The target is a J domain-containing protein from Finegoldia.

Target sequence: MIKKIIKVDHNGKYDDEIDKLRVSVSMLLLERDNLLLHECKNIEDQYILKFGKLEYKVYEAECDYRRLKRKLELIIICRNHNKPIDLKKIDEQLEKELAEFYKKLNARLDEIEEANRRASLPKLSKEDAAELKSIYRKLIKKLHPDMNPNVTEYEKELFNKVVECYENGDLMGLQIIAITLGEDTPITPENTFEEKQRLTLLVDKLNSEIHEIKTTYPYILLETLADKQKTAERYKQLHEMYDRYLYQIKIYTDEIERYLNEE

Starting minibinder: SRDRRILAPMLFEIYKGTDKDNPKRMRDMKEVLRIAKRGLKEGKTLKEILDELLEALKDNPHIVSTVREAKKQV

This is the structural model for those sequences.
Amino acid sequence: MIKKIIKVDHNGKYDDEIDKLRVSVSMLLLERDNLLLHECKNIEDQYILKFGKLEYKVYEAECDYRRLKRKLELIIICRNHNKPIDLKKIDEQLEKELAEFYKKLNARLDEIEEANRRASLPKLSKEDAAELKSIYRKLIKKLHPDMNPNVTEYEKELFNKVVECYENGDLMGLQIIAITLGEDTPITPENTFEEKQRLTLLVDKLNSEIHEIKTTYPYILLETLADKQKTAERYKQLHEMYDRYLYQIKIYTDEIERYLNEE
Amino acid sequence: SRDRRILAPMLFEIYKGTDKDNPKRMRDMKEVLRIAKRGLKEGKTLKEILDELLEALKDNPHIVSTVREAKKQV
């Protein structure tokens, strides 16, 4: 009894603090979702558009080097056992042994093609993108379970559609949902000590998640993409790797020809 | 609540069938949203909103058909 009365006596104090925490949570939820659903995807695509073709060439050259190195080993084995060199069987064996490398090579090409396709799609204007974020944040306040743990199953399902629209940049879809919900009746939990604690922990959790996103792949690629010196260093590194593989390819090609001509 | 459960699917069906590359059809869709938003803000019944849509957009067969289907539920 007495402790419950004391909590009621503090409700006015918690109202101001809880309202500030709710504002913070809504903004952090928007920031996290914008990072995950938009910024990180854009950063990864920009990296692929800038470096993907050269990285593919480097990996292709590595596959060629590995194939030639193994081909020479198989030729030497045949010669050491006084067996005829059957190039068709050797090529069949190489296809089997290198299958995983060729799968990775083809997957990289698919990633480049998909990044190019996404880059050619129409983008929202700056004004429409800002409106998308604004409507999404308003819908977070009304429907997001973290903002209101008492949301109904209908509201949870509706919020899943809201997230889908936000992810896909579907401004009109968000506008339709916002119209049907109305503007003036957010449902908020009571302002209690327990609600303050819940929101405080949620702010800490969201800040940690945002920090983790910004310090890991793919967000960390942004530093390289934004810095002309780091971009130039990455190109130089990739060209040097490519040249090393081309040199090895020549060495092994010449050695294979030497063995085949001696037979 | 019941009104929202009828109105929201109707608006999405109209939107799904709207040719985004046709400026006249996109203006029709914007008018649908304007009428629905205004009607809800002014406290109009769902029937009143649907009747207004039918009159304002009578030259758009897709909208008329979709609104009439929703009106059966009122």
């Amino acid at each position: 009894m007495i402790k419950k009365i004391i909590k009621v006596d503090h409700n006015g104090k918690y109202d101001d603090e809880i309202d500030k925490l709710r504002v913070s949570v809504s903004m952090l939820l928007l920031e996290r979702d914008n990072l995950l659903l938009h910024e990180c995807k854009n950063i990864e695509d920009q990296y692929i558009l800038k470096f993907g073709k050269l990285e593919y060439k480097v990996y292709e050259a590595e596959c060629d080097y590995r194939r030639l190195k193994r081909k020479l080993e198989l030729i030497i084995i045949c010669r050491n056992h006084n067996k005829p060199i059957d190039l068709k069987k050797i090529d069949e064996q190489l296809e089997k042994e290198l299958a995983e490398f060729y799968k990775k090579l083809n997957a990289r090409l698919d990633e480049i093609e998909e990044a190019n396709r996404r880059a050619s799609l129409p983008k929202l204007s700056k004004e429409d993108a800002a409106e998308l974020k604004s409507i999404y944040r308003k819908l977070i306040k009304k429907l997001h379970p973290d903002m209101n743990p008492n949301v109904t199953e209908y509201e949870k399902e509706l919020f899943n559609k809201v997230v889908e629209c936000y992810e896909n940049g579907d401004l009109m879809g968000l506008q339709i949902i916002a119209i049907t919900l109305g503007e003036d009746t957010p449902i908020t939990p009571e302002n209690t000590f327990e609600e303050k604690q819940r929101l405080t922990l949620l702010v800490d959790k969201l800040n940690s998640e945002i920090h983790e996103i910004k310090t890991t792949y793919p967000y960390i690629l942004l530093e390289t993409l934004a810095d002309k010196q780091k971009t130039a260093e990455r190109y130089k590194q990739l060209h040097e790797m490519y040249d090393r593989y081309l040199y090895q390819i020549k060495i092994y090609t010449d050695e294979i020809e030497r063995y085949l001509n001696e037979e | 609540s019941r009104d929202r459960r009828i109105l929201a699917p109707m608006l999405f069906e109209i939107y799904k069938g709207t040719d985004k590359d046709n400026p006249k059809r996109m203006r029709d869709m914007k008018e649908v949203l304007r009428i629905a938003k205004r009607g809800l803000k002014e406290g109009k019944t769902l029937k009143e909103i649907l009747d207004e849509l039918l009159e304002a957009l009578k030259d758009n067969p897709h909208i008329v058909s979709t609104v009439r289907e929703a009106k059966k539920q009122v």

Every structure and binding outcome here comes from computational prediction, not from measurement.

What happens when L40W puts a tryptophan in the binder's second helix? Predicted binding is unchanged. Leu40 rests against the target's Ile179, whereas Trp40 only grazes Ile179, Thr180, Leu181 and Gly182, and the binder's Leu33 loses contact with the target's Met172. The larger ring apparently finds nowhere to settle, so the starting sequence remains the working design.

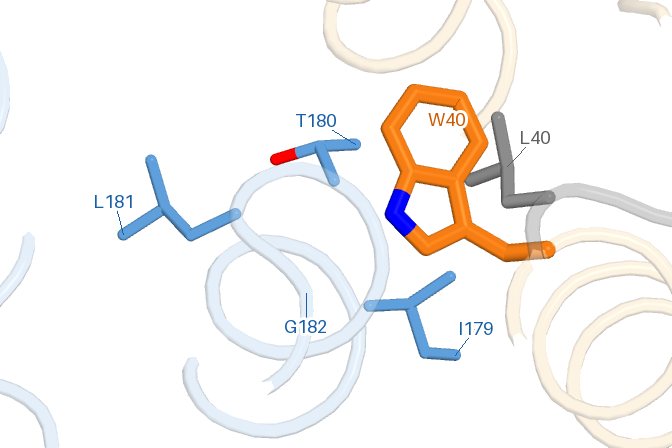
L40W near Ile179, Thr180, Leu181 and Gly182, with the old side chain gray, the new one orange and target residues blue. These views use one predicted model apiece and draw its polar contacts as dashes; the text counts only contacts that most of the models share.

How does a mutant combining F12Y and L33I fare? Predicted binding is reduced, and both substitutions are dropped. In the first helix, Phe12 lies against the target's Gly173, Ile176 and Ile177, but Tyr12 merely brushes Ile176. In the second, Ile33 keeps leucine's contacts with the target's Met172 and Ile176 but loses Ile179. The binder's Arg4 gains a hydrogen bond to the Ile179 backbone. Lost nonpolar packing is a likely cause, though either substitution could be responsible.

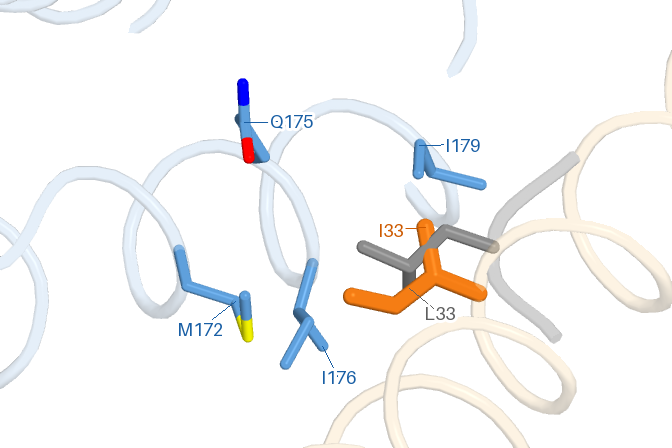
L33I beside the target's Met172, Gln175, Ile176 and Ile179.

What do R5E in the first helix and K47L in the third do together? They improve predicted binding, and both enter the working design. Neither position holds a lasting contact with the target, before or after. Elsewhere, the binder's Arg4 gains a hydrogen bond to the target's Leu181 backbone, and its Met29 reaches the target's Met172. The effect may be indirect and cannot be assigned to either substitution alone.

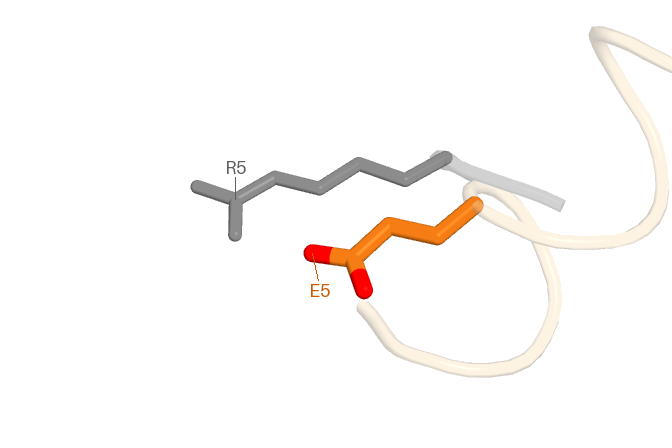
R5E, with no target residue close enough to draw.

Does A8S, in the first helix, make a difference? It leaves predicted binding unchanged and is not kept. Ser8 touches the target's Thr180 just as Ala8 does, and the added hydroxyl seems to find no useful partner.

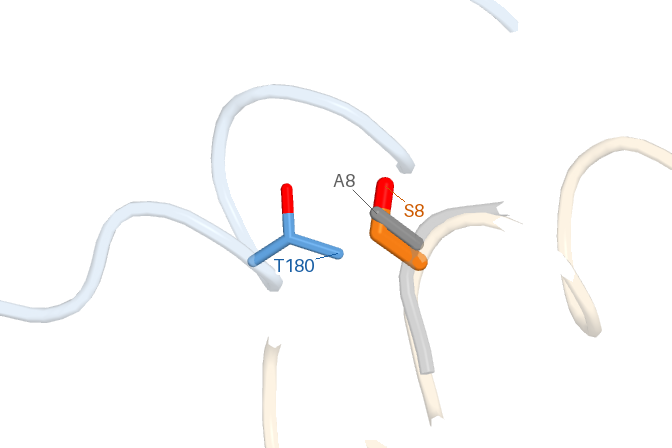
A8S next to the target's Thr180.

What follows from M29E in the second helix? Predicted binding is sharply reduced, and Met29 stays. The methionine lies against the target's Met172 and Ile176. The mutant cannot be placed reliably on the target, so its contacts are unknown, but burying a charge against these nonpolar side chains would plausibly be costly.

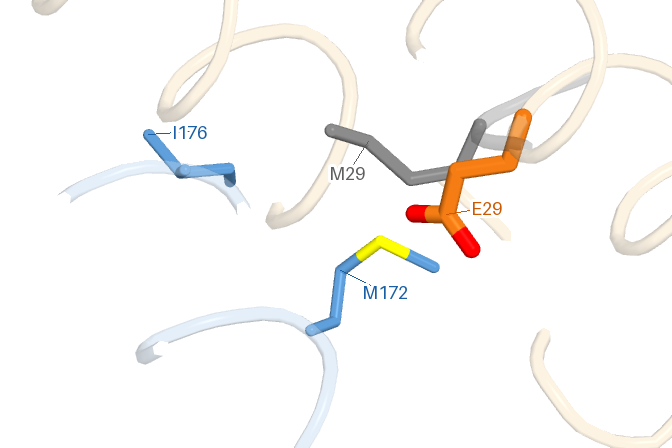
M29E with the target's Met172 and Ile176.

What is the effect of Y15K in the first helix? Predicted binding is improved, and Lys15 joins the working design. Tyr15 hydrogen-bonds to Asp170 in a target loop and also touches Met172 and Ile176. Lysine forms a salt bridge with Asp170 while its carbon chain lies along Met172, Gly173 and Ile176. The binder's Leu7 gains contact with the target's Thr180, though its Met29 and Leu33 lose Ile176. Pairing opposite charges while retaining nonpolar contact probably explains the gain.

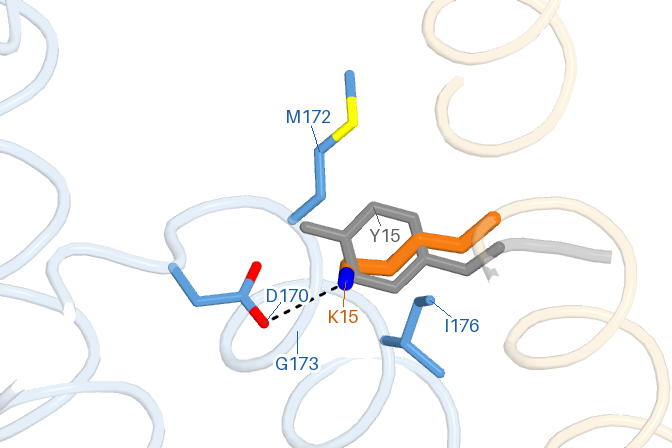
Y15K among the target's Asp170, Met172, Gly173 and Ile176.

How do A36M and K37L, neighbors in the second helix, perform together? The mutant shows a large reduction in predicted binding and is set aside. Met36 only skims the target's Ile179, as Ala36 does, while Leu37 loosens the contact Lys37 makes with it. Elsewhere, the binder's Leu7 loses the target's Thr180, while its Arg4 and Met29 gain contacts. Lysine's long chain may reach Ile179 better than leucine does, but the contacts do not fully explain so large a drop, and neither substitution is tested alone.

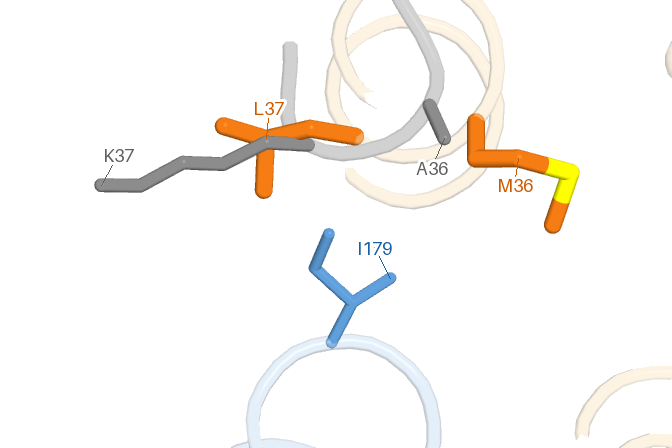
K37L and A36M near the target's Ile179.

And what of L33H? Predicted binding is greatly reduced, so Leu33 is retained. In this working design, the leucine touches the target's Met172, Gln175 and Ile179, while histidine touches Met172, Ile176 and Ile179. The binder's Lys30 loses Met172, and its Arg4 gains a hydrogen bond to the target's Thr180 backbone. Since position 33 stays in contact, the likelier problem is a polar ring on a largely nonpolar surface.

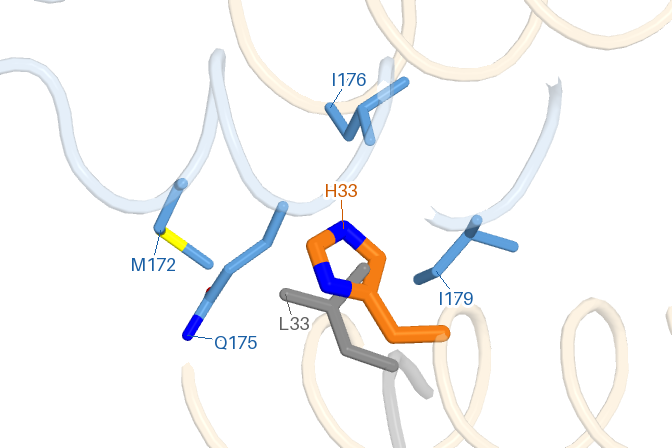
L33H against the target's Met172, Gln175, Ile176 and Ile179.

What comes of pairing S1H with R4Q at the binder's amino terminus? Predicted binding is unchanged, and neither is adopted. Position 1 makes no persistent target contact with either side chain, and Gln4 leans on the target's Thr180 as Arg4 does. That contact seems not to need a positive charge.

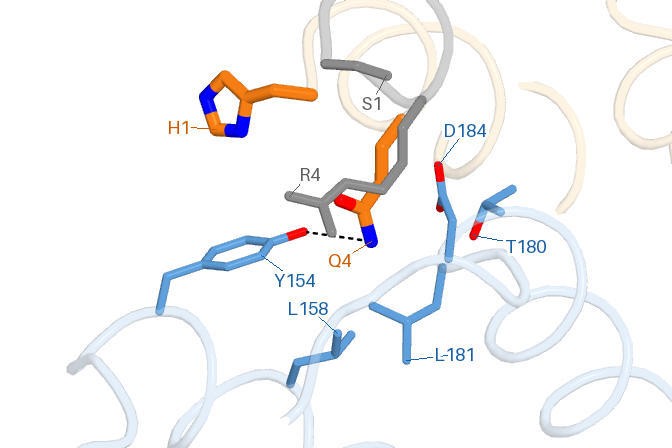
R4Q and S1H, shown with the target's Tyr154, Leu158, Thr180, Leu181 and Asp184.

How does R4H compare with the working design? Again predicted binding is unchanged, and Arg4 stays. His4 keeps the contact with the target's Thr180 and also touches and hydrogen-bonds to Tyr154. The new bond may do little more than replace bonds to water.

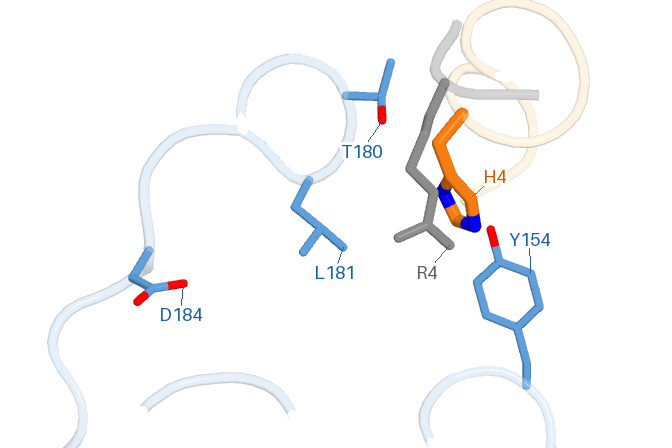
R4H near the target's Tyr154, Thr180, Leu181 and Asp184.

What does A8L do? It improves predicted binding and is carried forward. Ala8 reaches only the target's Thr180, whereas Leu8 also meets Ile176 and Ile177. The binder's Arg4 picks up the target's Leu181, and its Lys30 loses Met172. Given that serine makes no difference here, the gain probably comes from a longer nonpolar side chain covering surface that small ones cannot reach.

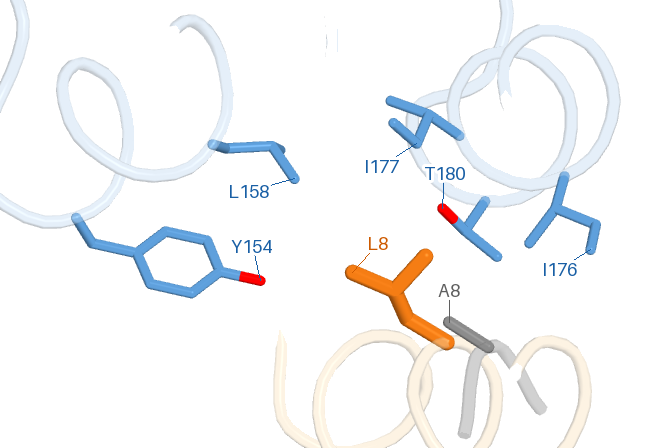
A8L with the target's Tyr154, Leu158, Ile176, Ile177 and Thr180.

Where does L33M, combined with T66N in the fourth helix, lead? Predicted binding is unchanged, so the working design stands. Met33 preserves leucine's contacts with the target's Met172, Ile176 and Ile179 and adds Gln175, while the binder's Arg4 loses the target's Leu181. Position 66 stays off the interface. Flexible, nonpolar methionine appears to suit this site in a way histidine does not.

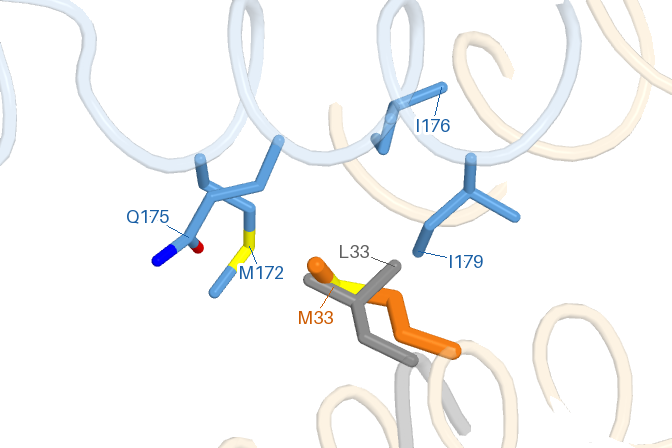
L33M beside the target's Met172, Gln175, Ile176 and Ile179.

Does H62N, also in the fourth helix, matter? With predicted binding unchanged, it is not kept. Neither His62 nor Asn62 holds a contact with the target, which fits the lack of effect.

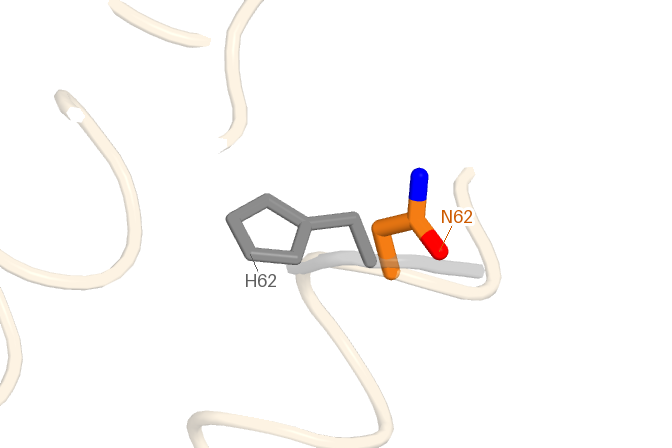
H62N, with no target residue near enough to show.

What about E31A in the second helix? This mutant leaves predicted binding unchanged and is passed over. Neither Glu31 nor Ala31 engages the target, so the lost charge probably has little role at the interface.

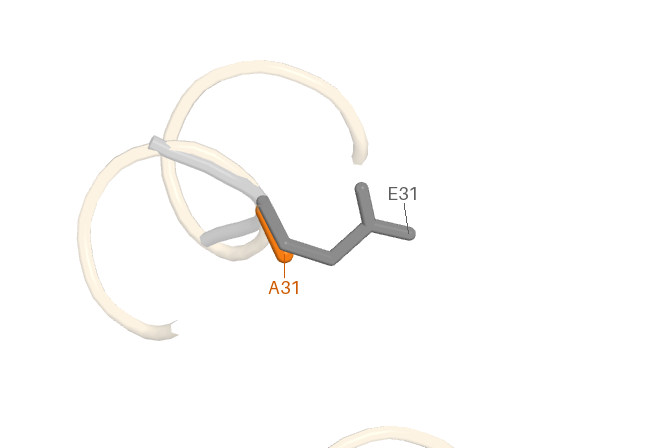
E31A, with no target residue within drawing range.

What results from L11M in the first helix? Predicted binding is unchanged, and Leu11 remains. Both side chains sit against the target's Ile176, which the binder's Met29 also regains in the mutant. The two similarly sized nonpolar residues seem interchangeable here.

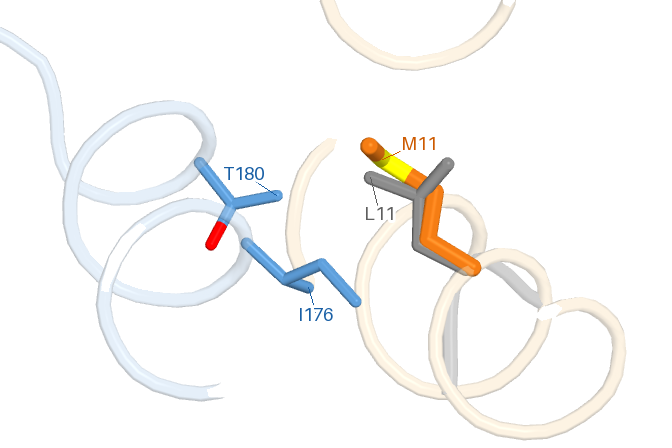
L11M near the target's Ile176 and Thr180.

The best design overall carries R5E, A8L, Y15K and K47L. Its predicted binding is greatly improved over the start, and its interface is modelled with confidence.

Final sequence: SRDREILLPMLFEIKKGTDKDNPKRMRDMKEVLRIAKRGLKEGKTLLEILDELLEALKDNPHIVSTVREAKKQV

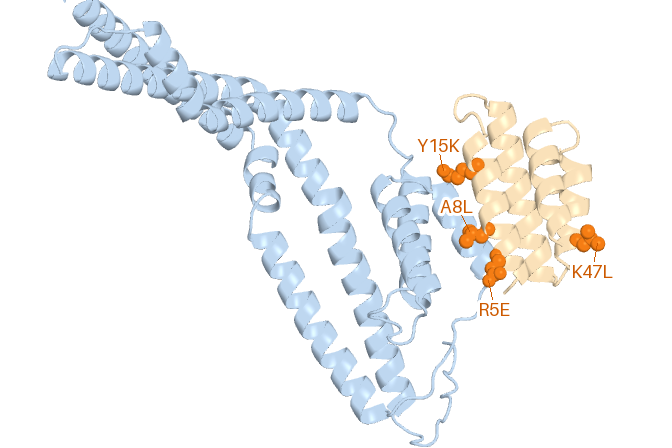
The final complex, with the target pale blue, the binder pale orange and side chains that differ from the start as orange spheres.

The predictions favor a binder whose first two helices cover the target's largely nonpolar helical surface of Met172, Gly173, Ile176, Ile177, Ile179 and Thr180, with a positive charge beside Asp170. On the binder's first helix, that means leucine rather than a small residue at 8, leucine or methionine at 11, phenylalanine at 12 and lysine at 15. Leu7 and position 4 add contact with the target's Thr180, and position 4 tolerates arginine, glutamine or histidine. On the second helix, they favor methionine at 29 and leucine or methionine at 33, with Lys37 and Leu40 against the target's Ile179. Away from the interface, Glu5 and Leu47 are supported only as a pair.

The predictions argue most clearly against a negative charge at binder position 29 or a polar ring at 33, and also against the combinations F12Y with L33I and A36M with K37L. Extra bulk or a new hydrogen bond does not by itself improve predicted binding; the gains traceable to single substitutions come with a salt bridge or broader nonpolar packing.